# Exploring a minibinder for a Lokiarchaeota protein

The target is a reverse transcriptase-like protein from Candidatus Lokiarchaeota archaeon.

Target sequence: MVEPLKIYIDGASRGNPGPASCAYLIQKDGKIIKKEARFLGKKTNNEAEYHGIIMALTRAKKYTNDIVYLHSDSQLAIRQLKGEYKVRAANLRMLFNRVKNLLENFENYKLFHLNRDDEFIKICDKMCNDTLDSQGF

Starting binder: SYEDLSESERFKIEDIEFILKEIEKYLKNGEKFGLSKKEVADLVAELFAEIRNIAEQLKKELAQ

Predicted starting complex, target first:
């Protein structure tokens, strides 16, 4: 029985659009095995969230090609990826397509919308804010 | 050399390599993803901008 990689995502933008960052963590067997954040330059909040998903799935390929569980506090991103909500903005549609392509690398995946108060989402939020603070924003 | 780089620096190089592969994939297979030629060009331009951003951050890290 293969345990899923559990991935938690956050994206932040100060201005929307404005200086933006993204972060993820990967948990397996109850342990955080990887976490990472990145400054993105000028992006909207929604773009930052999608960039976080892209970075996380790119990293996750190093650990598994089987099952991933993706968690985000972005209802919009989760609904769009589940096919429940249409992606109309061209820039967001390009990011959406990159995520869909990356998800094809895994045998199976599930998408979860979590509350901002989730322990792991809060860690990702802190990483995003720390990244923006380090850039002087 | 590559072995002298921090993990952070190595990841940035790997991300650039991955993005280059994505550019190649979209150039070869854009229609498979439902993209027009113009949409492929716009996506490729955005991917190169992403590479530039990562490279600038890598440059700053190496200067430290």
């Amino acid at each position: 029985m293969v345990e899923p990689l559990k991935i938690y995502i956050d994206g932040a933008s100060r201005g929307n659009p404005g200086p933006a960052s993204c972060a993820y963590l990967i948990q397996k067997d109850g342990k955080i095995i990887k976490k990472e954040a990145r400054f993105l330059g000028k992006k909207t909040n929604n773009e930052a969230e999608y960039h976080g998903i892209i970075m996380a799935l790119t990293r996750a390929k190093k650990y598994t090609n089987d099952i991933v569980y993706l968690h985000s506090d972005s209802q919009l991103a989760i609904r769009q990826l589940k096919g429940e909500y249409k992606v109309r903005a061209a820039n967001l549609r390009m990011l959406f397509n990159r995520v869909k392509n990356l998800l094809e690398n895994f045998e199976n995946y599930k998408l979860f919308h979590l509350n901002r108060d989730d322990e792991f989402i809060k860690i990702c939020d802190k990483m995003c804010n720390d990244t923006l603070d380090s850039q002087g924003f | 050399s590559y072995e002298d780089l921090s993990e952070s620096e190595r990841f940035k190089i790997e991300d650039i390599e991955f993005i280059l592969k994505e550019i190649e994939k979209y150039l070869k297979n854009g229609e498979k993803f439902g993209l027009s030629k113009k949409e492929v060009a716009d996506l490729v331009a955005e991917l190169f901008a992403e590479i530039r951003n990562i490279a600038e951050q890598l440059k700053k890290e190496l200067a430290q």

All structures and binding effects here are computed, not measured.

## 1. What do Glu22→Gln and Glu50→Lys do to the binder?

Prediction: Computed binding falls sharply, and the starting design remains the baseline. Glu50 on helix 2 originally forms a salt bridge with target Arg98, which Glu22 on helix 1 grazes. The candidate cannot be placed reliably. Removing two acids and adding a positive charge beside arginine is a plausible cause.

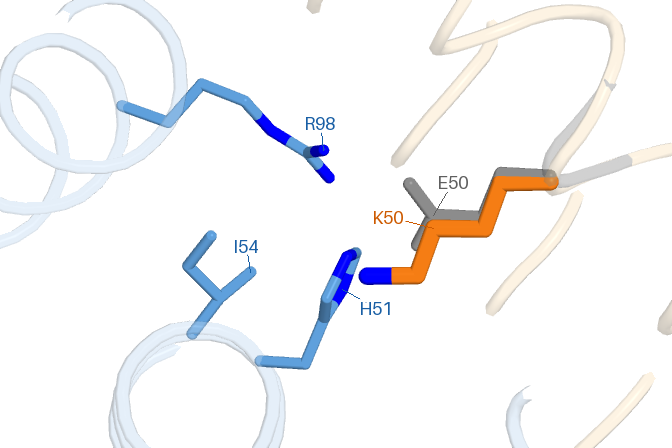
Glu50→Lys overlaid on the earlier pose, with the old side chain gray, the new one orange and target His51, Ile54 and Arg98 blue. Here and below, any dashes link polar atoms that lie close in one sampled model; a bond that most other predictions lack is treated as absent in the text.

## 2. How do Phe33→Tyr, Leu47→Arg and Gln57→Asp fare?

Prediction: The candidate ranks far lower and is dropped. In the baseline, Phe33 on helix 1 skims target Asn97 and Asn101. On helix 2, Leu47 rests against target Arg98 and Gln57 hydrogen-bonds to the backbone of target Phe39. No dependable pose emerges. Repulsion between arginines may contribute, but no replacement is isolated.

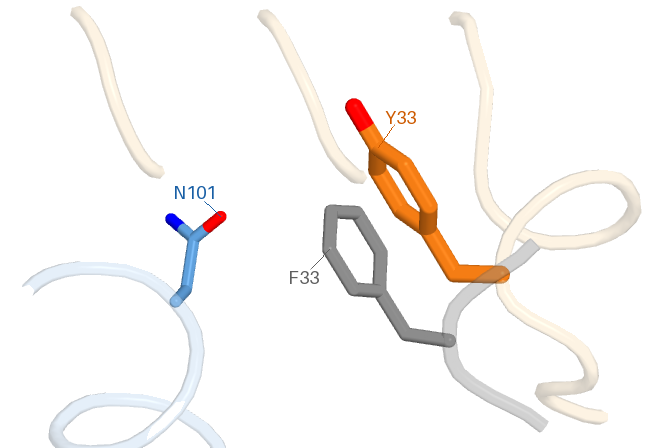
Phe33→Tyr overlaid on the earlier pose beside target Asn101.

## 3. What follows from Phe18→Tyr, Glu22→Asn and Ile54→Phe?

Prediction: By the model, this candidate is far less likely to bind, so the baseline stays. Binder Phe18 on helix 1 originally lies against target Thr58 and Leu102, Glu22 near target Arg98, and Ile54 on helix 2 against target Arg38. Added bulk or lost charge could matter, but the new pose is too uncertain to tell.

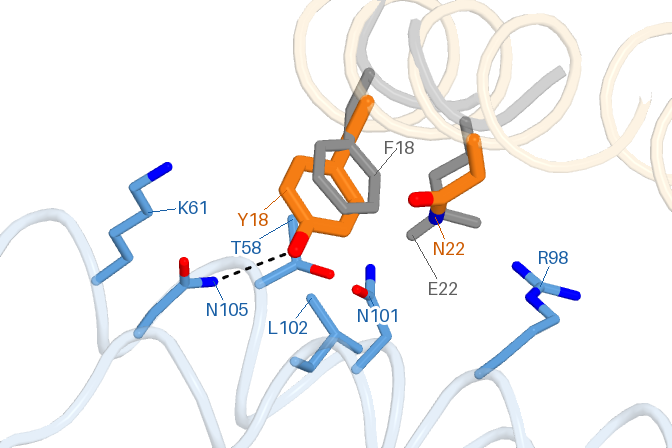
Phe18→Tyr and Glu22→Asn with target Thr58, Lys61, Arg98, Asn101, Leu102 and Asn105.

## 4. What does Asp42→Ala do?

Prediction: Computed binding goes up, making this the baseline. Asp42 on helix 2 only brushes target Met94, and alanine makes no lasting contact. Binder Lys12 also comes near the like-charged target Arg38, so the contacts do not explain the gain. Alanine's preference for helices might help.

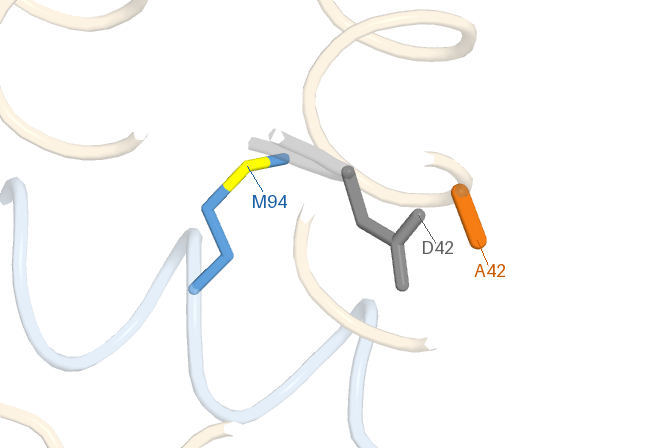
Asp42→Ala beside target Met94.

## 5. How does Leu47→Phe compare?

Prediction: It ranks far lower, and leucine stays. In this baseline, Leu47 sits against target Met94. With phenylalanine, the model finds no convincing pose. Both side chains are hydrophobic, which suggests that the rigid ring is the wrong shape for this space.

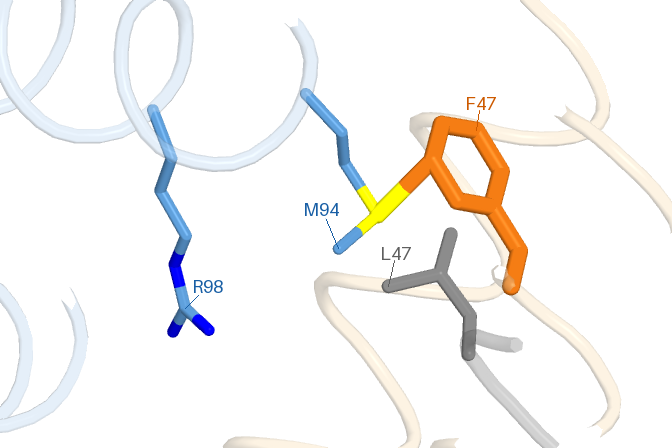
Leu47→Phe with target Met94 and Arg98.

## 6. What happens with Phe11→Asp and Leu43→Met?

Prediction: The pair ranks higher, and both are carried forward. Phe11 on helix 1 lies against target Lys34, Arg59 and Lys62. Aspartate forms salt bridges with all three, despite nearby target Glu36. On helix 2, Met43 keeps leucine's contact with target Met94.

Elsewhere, binder Glu22 gains a salt bridge to target Arg98, binder Leu47 shifts onto that arginine, and binder Tyr26 leaves target Met94. Charge matching probably helps, though neither replacement is tested alone.

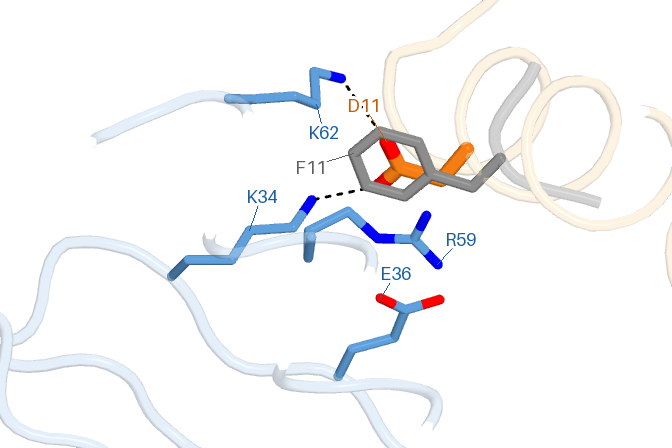
Phe11→Asp among target Lys34, Glu36, Arg59 and Lys62.

## 7. What is the effect of Asp11→Trp and Glu14→Met?

Prediction: Computed binding drops steeply, and neither is kept. Trp11 hydrogen-bonds to target Glu36 and presses against target Arg38, Met55, Thr58 and Arg59, but aspartate's salt bridges vanish. Met14, one turn along helix 1, loses glutamate's bridge to target Lys62. The binder adopts a different pose, suggesting that these acids help orient it.

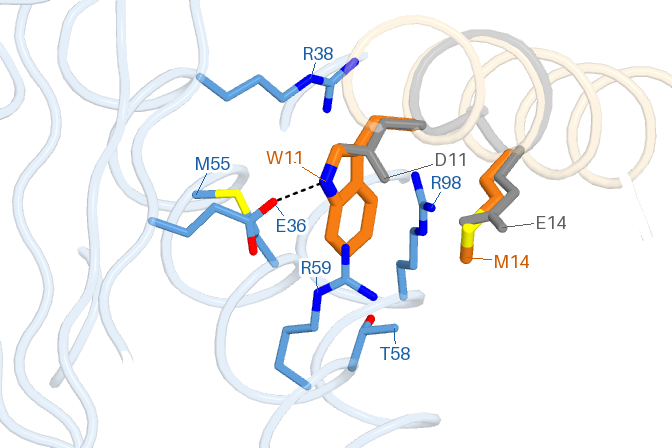
Asp11→Trp and Glu14→Met, with the old binder overlaid on the new pose, near target Glu36, Arg38, Met55, Thr58, Arg59 and Arg98.

## 8. Where do Glu7→Thr and Leu47→Met rank?

Prediction: They rank about level with the baseline, which stays. On helix 1, Thr7 gives up glutamate's salt bridge to target Lys34, while Met47 preserves leucine's packing against target Arg98. New packing by binder Phe18, Ala42 and Met43 may offset the polar contacts lost at positions 7, 22 and 57.

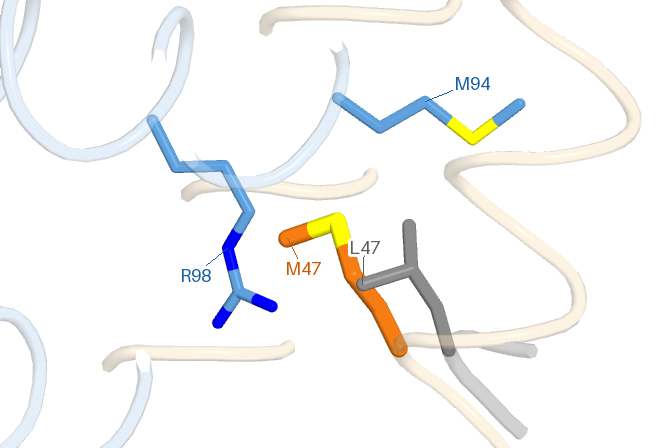
Leu47→Met beside target Met94 and Arg98.

## 9. What comes of Glu50→Asp?

Prediction: Computed binding is essentially unchanged, and Glu50 stays. The shorter acid still pairs with target Arg98, and binder Tyr26 gains a hydrogen bond to target Asn101. Charge seems to matter more than reach here.

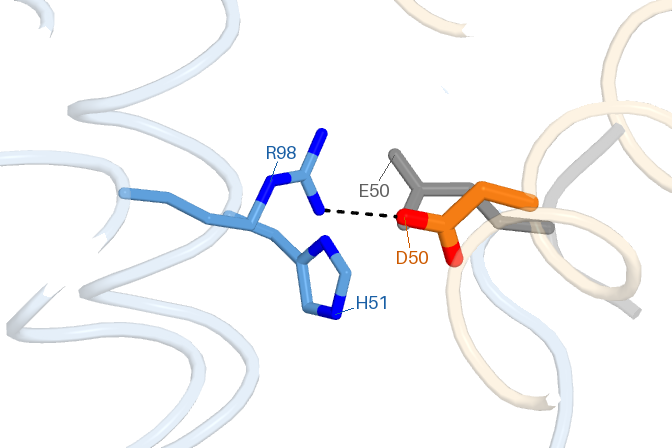
Glu50→Asp with target His51 and Arg98.

## 10. How do Ile19→Thr, Lys25→Phe and Leu47→Met perform?

Prediction: The candidate is more likely to bind, by the model, and becomes the baseline. On helix 1, Thr19 loses isoleucine's faint contact with target Arg98, and Phe25, like lysine, only grazes target Asn101. Met47 keeps the packing against target Arg98, now joined by binder Met43. Binder Glu50 meets target His51, while Asp11 loses its bridge to target Lys62.

Flexible methionines may fit well along arginine's hydrocarbon stem, and removing a lysine may suit this basic surface, but the credit cannot be divided.

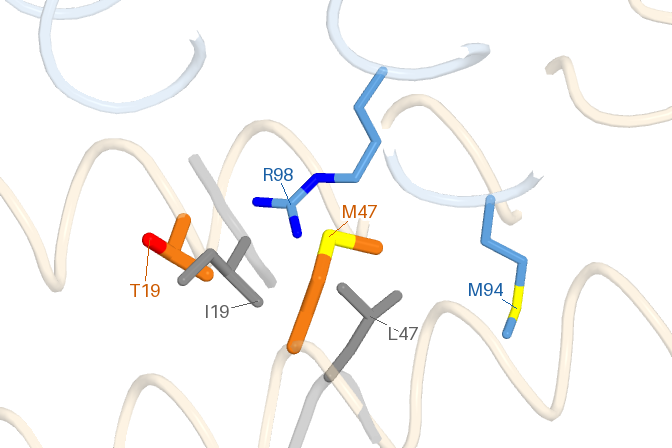
Leu47→Met and Ile19→Thr with target Met94 and Arg98.

## 11. What do Asp11→Gln, Ile54→Gln and Gln57→Ser bring?

Prediction: They rank far lower and are discarded. In the baseline, Asp11 pairs with target Lys34 and Arg59, Ile54 leans on target Arg38, and Gln57 bonds to the backbone of target Phe39. No reliable pose remains, perhaps because charge, hydrophobic packing and reach are all reduced together.

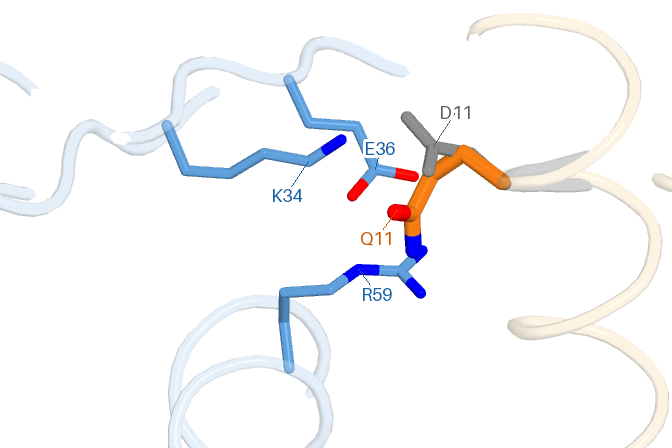
Asp11→Gln overlaid on the earlier pose near target Lys34, Glu36 and Arg59.

## 12. What about Asp11→Asn with Phe18→Ala?

Prediction: The ranking hardly moves, so the baseline holds. Asn11 trades aspartate's salt bridges for a hydrogen bond to target Lys34 and retains the backbone hydrogen bond to target Arg59. Ala18 gives up the ring's packing against target Thr58 and Lys62. A short, neutral polar residue appears workable at position 11, at least in this pairing.

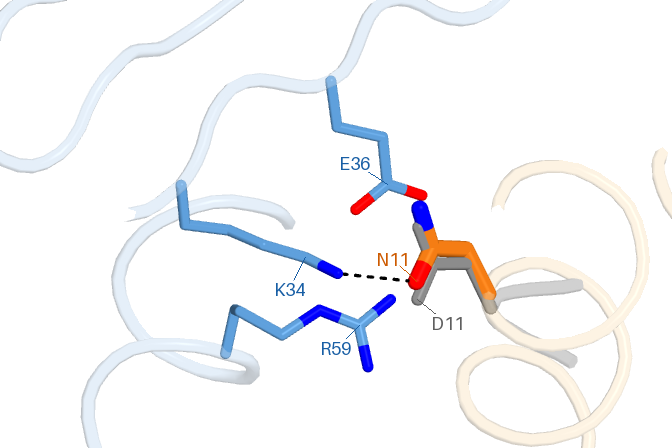
Asp11→Asn with target Lys34, Glu36 and Arg59.

## 13. How does Glu22→Phe fare?

Prediction: Computed binding goes down, and Glu22 stays. The ring lies against target Arg98, Asn101 and Leu102 but cannot reproduce glutamate's salt bridge to Arg98. That pairing seems worth more than the extra packing, even with new bridges from binder Asp11 and Glu39 to target Lys62 and Arg93, respectively.

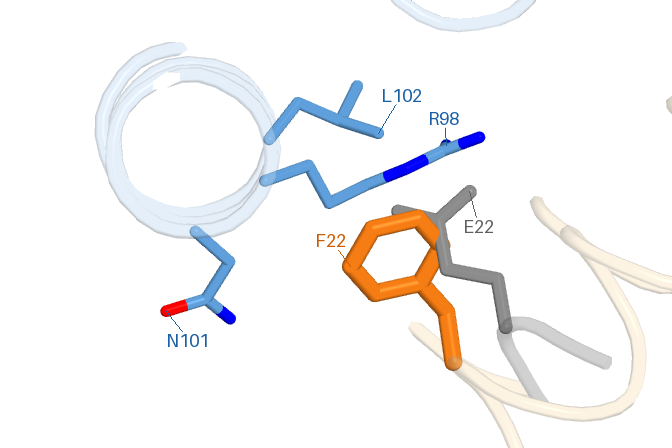
Glu22→Phe beside target Arg98, Asn101 and Leu102.

## 14. What results from Glu14→Gln, Phe33→Leu and Ile54→Val?

Prediction: The candidate ranks about the same and is not adopted. Gln14 exchanges salt bridges with target Arg59 and Lys62 for a hydrogen bond to Arg59. Leu33 loosens the contact with target Asn101, while Val54 still rests on target Arg38. These conservative replacements apparently preserve enough of the interface.

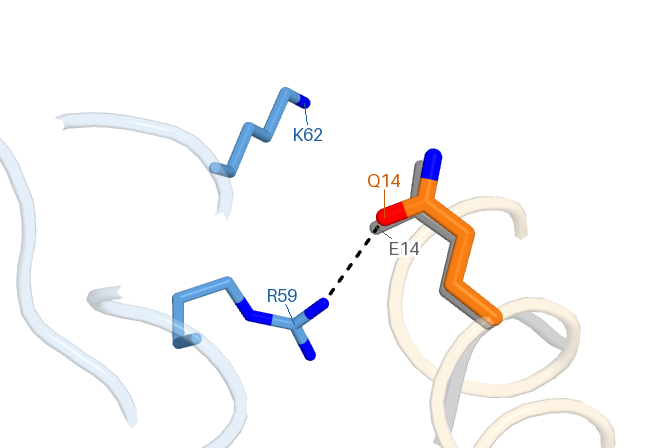
Glu14→Gln with target Arg59 and Lys62.

## 15. What happens with Phe18→Ala and Tyr26→Phe?

Prediction: Computed binding rises, and both enter the baseline. Ala18 again sheds the ring's packing, merely skimming target Thr58. On helix 1, Phe26 keeps tyrosine's contact with target Arg98 and adds target Asn101. Binder Glu50 leaves target His51 and gains a salt bridge to target Arg38. Losing the hydroxyl may let the ring settle better, though that replacement is not isolated.

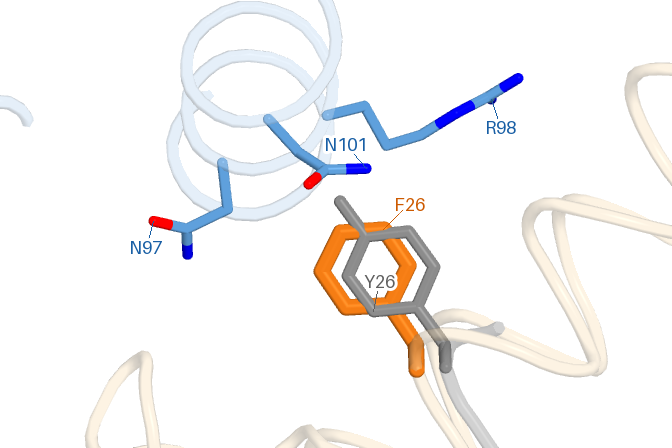
Tyr26→Phe with target Asn97, Arg98 and Asn101.

## 16. How do Leu27→Lys and Asn53→Phe compare?

Prediction: The pair is about as likely to bind as the baseline, by the model, and is not kept. Position 27 on helix 1 makes no lasting target contact either way. On helix 2, Phe53 replaces a hydrogen bond to the backbone of target Phe39 with packing along target Phe39, Leu40 and Gly41. Binder Glu50 and Ile54 lose their contacts with target Arg38.

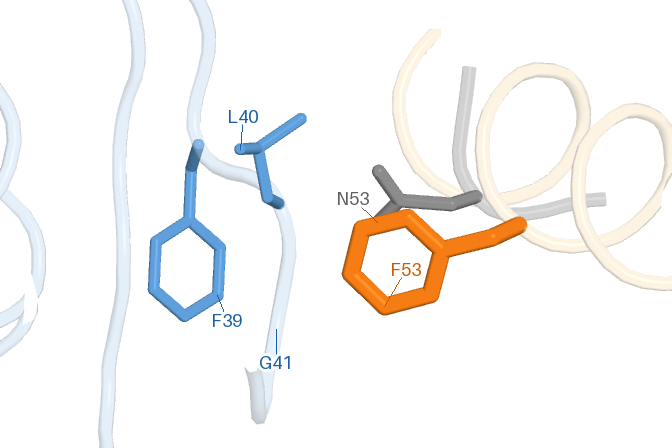
Asn53→Phe beside target Phe39, Leu40 and Gly41.

## 17. What does Asn53→Phe do alone?

Prediction: Computed binding holds steady, and Asn53 stays. The same backbone hydrogen bond gives way to the same packing, with no changes elsewhere. The two ways of meeting this target strand appear roughly equivalent.

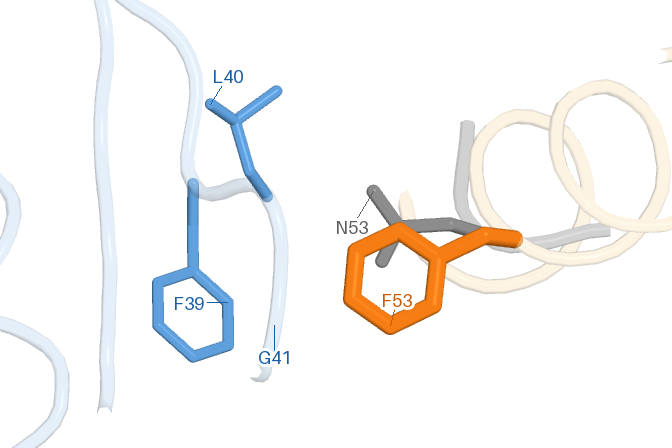
Asn53→Phe with target Phe39, Leu40 and Gly41.

## 18. Where do Glu14→Gln and Gln57→Gly rank?

Prediction: They roughly tie with the baseline, which stands. Gln14 keeps only a hydrogen bond to target Lys62 in place of its salt bridges, and Gly57 loses the bond to target Phe39. Binder Glu50 also releases target Arg38. The contacts do not explain why these losses cost so little.

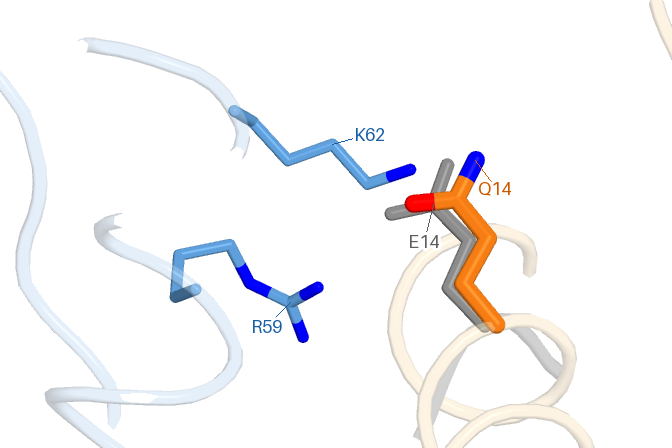
Glu14→Gln beside target Arg59 and Lys62.

## What does this target want from a binder?

The best design is candidate 15, which ranks far higher than the start and has a confidently predicted interface. It carries Phe11→Asp, Phe18→Ala, Ile19→Thr, Lys25→Phe, Tyr26→Phe, Asp42→Ala, Leu43→Met and Leu47→Met.

Final binder: SYEDLSESERDKIEDIEATLKEIEFFLKNGEKFGLSKKEVAAMVAEMFAEIRNIAEQLKKELAQ

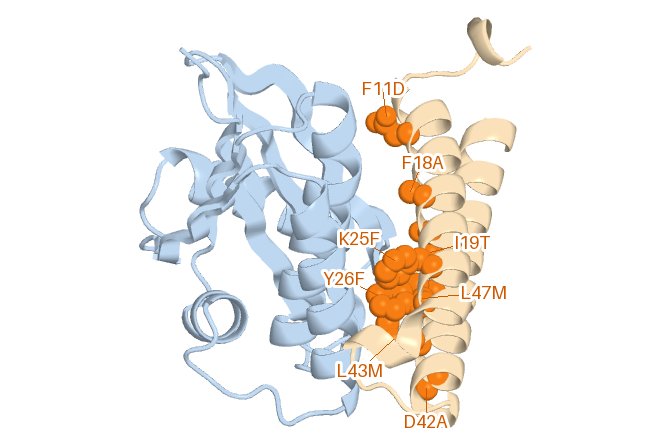
The final complex, with the target pale blue, the binder pale orange and side chains that differ from the start as orange spheres.

The predictions favor acids facing the target's basic residues. Binder Glu7, Asp11, Glu14 and Asp15 meet the patch formed by target Lys34, Arg38, Arg59 and Lys62, while binder Glu22 and Glu50 pair with target Arg98. Aspartate also serves at position 50, and Asn11 or Gln14 is tolerated in combinations.

They also favor hydrophobic packing around target Met94, Arg98 and Asn101, supplied by flexible Met43 and Met47 and aromatic Phe25, Phe26 and Phe33 on the binder. Position 18 needs no ring. Along the target strand bearing Arg38 and Phe39, a branched hydrophobic residue suits binder position 54, while the hydrogen bonds from positions 53 and 57 each appear dispensable.

The predictions argue most clearly against phenylalanine at binder positions 22 and 47. Combined replacements also suggest avoiding positive charges at 47 or 50, and exchanging both acids at 11 and 14 for hydrophobic side chains.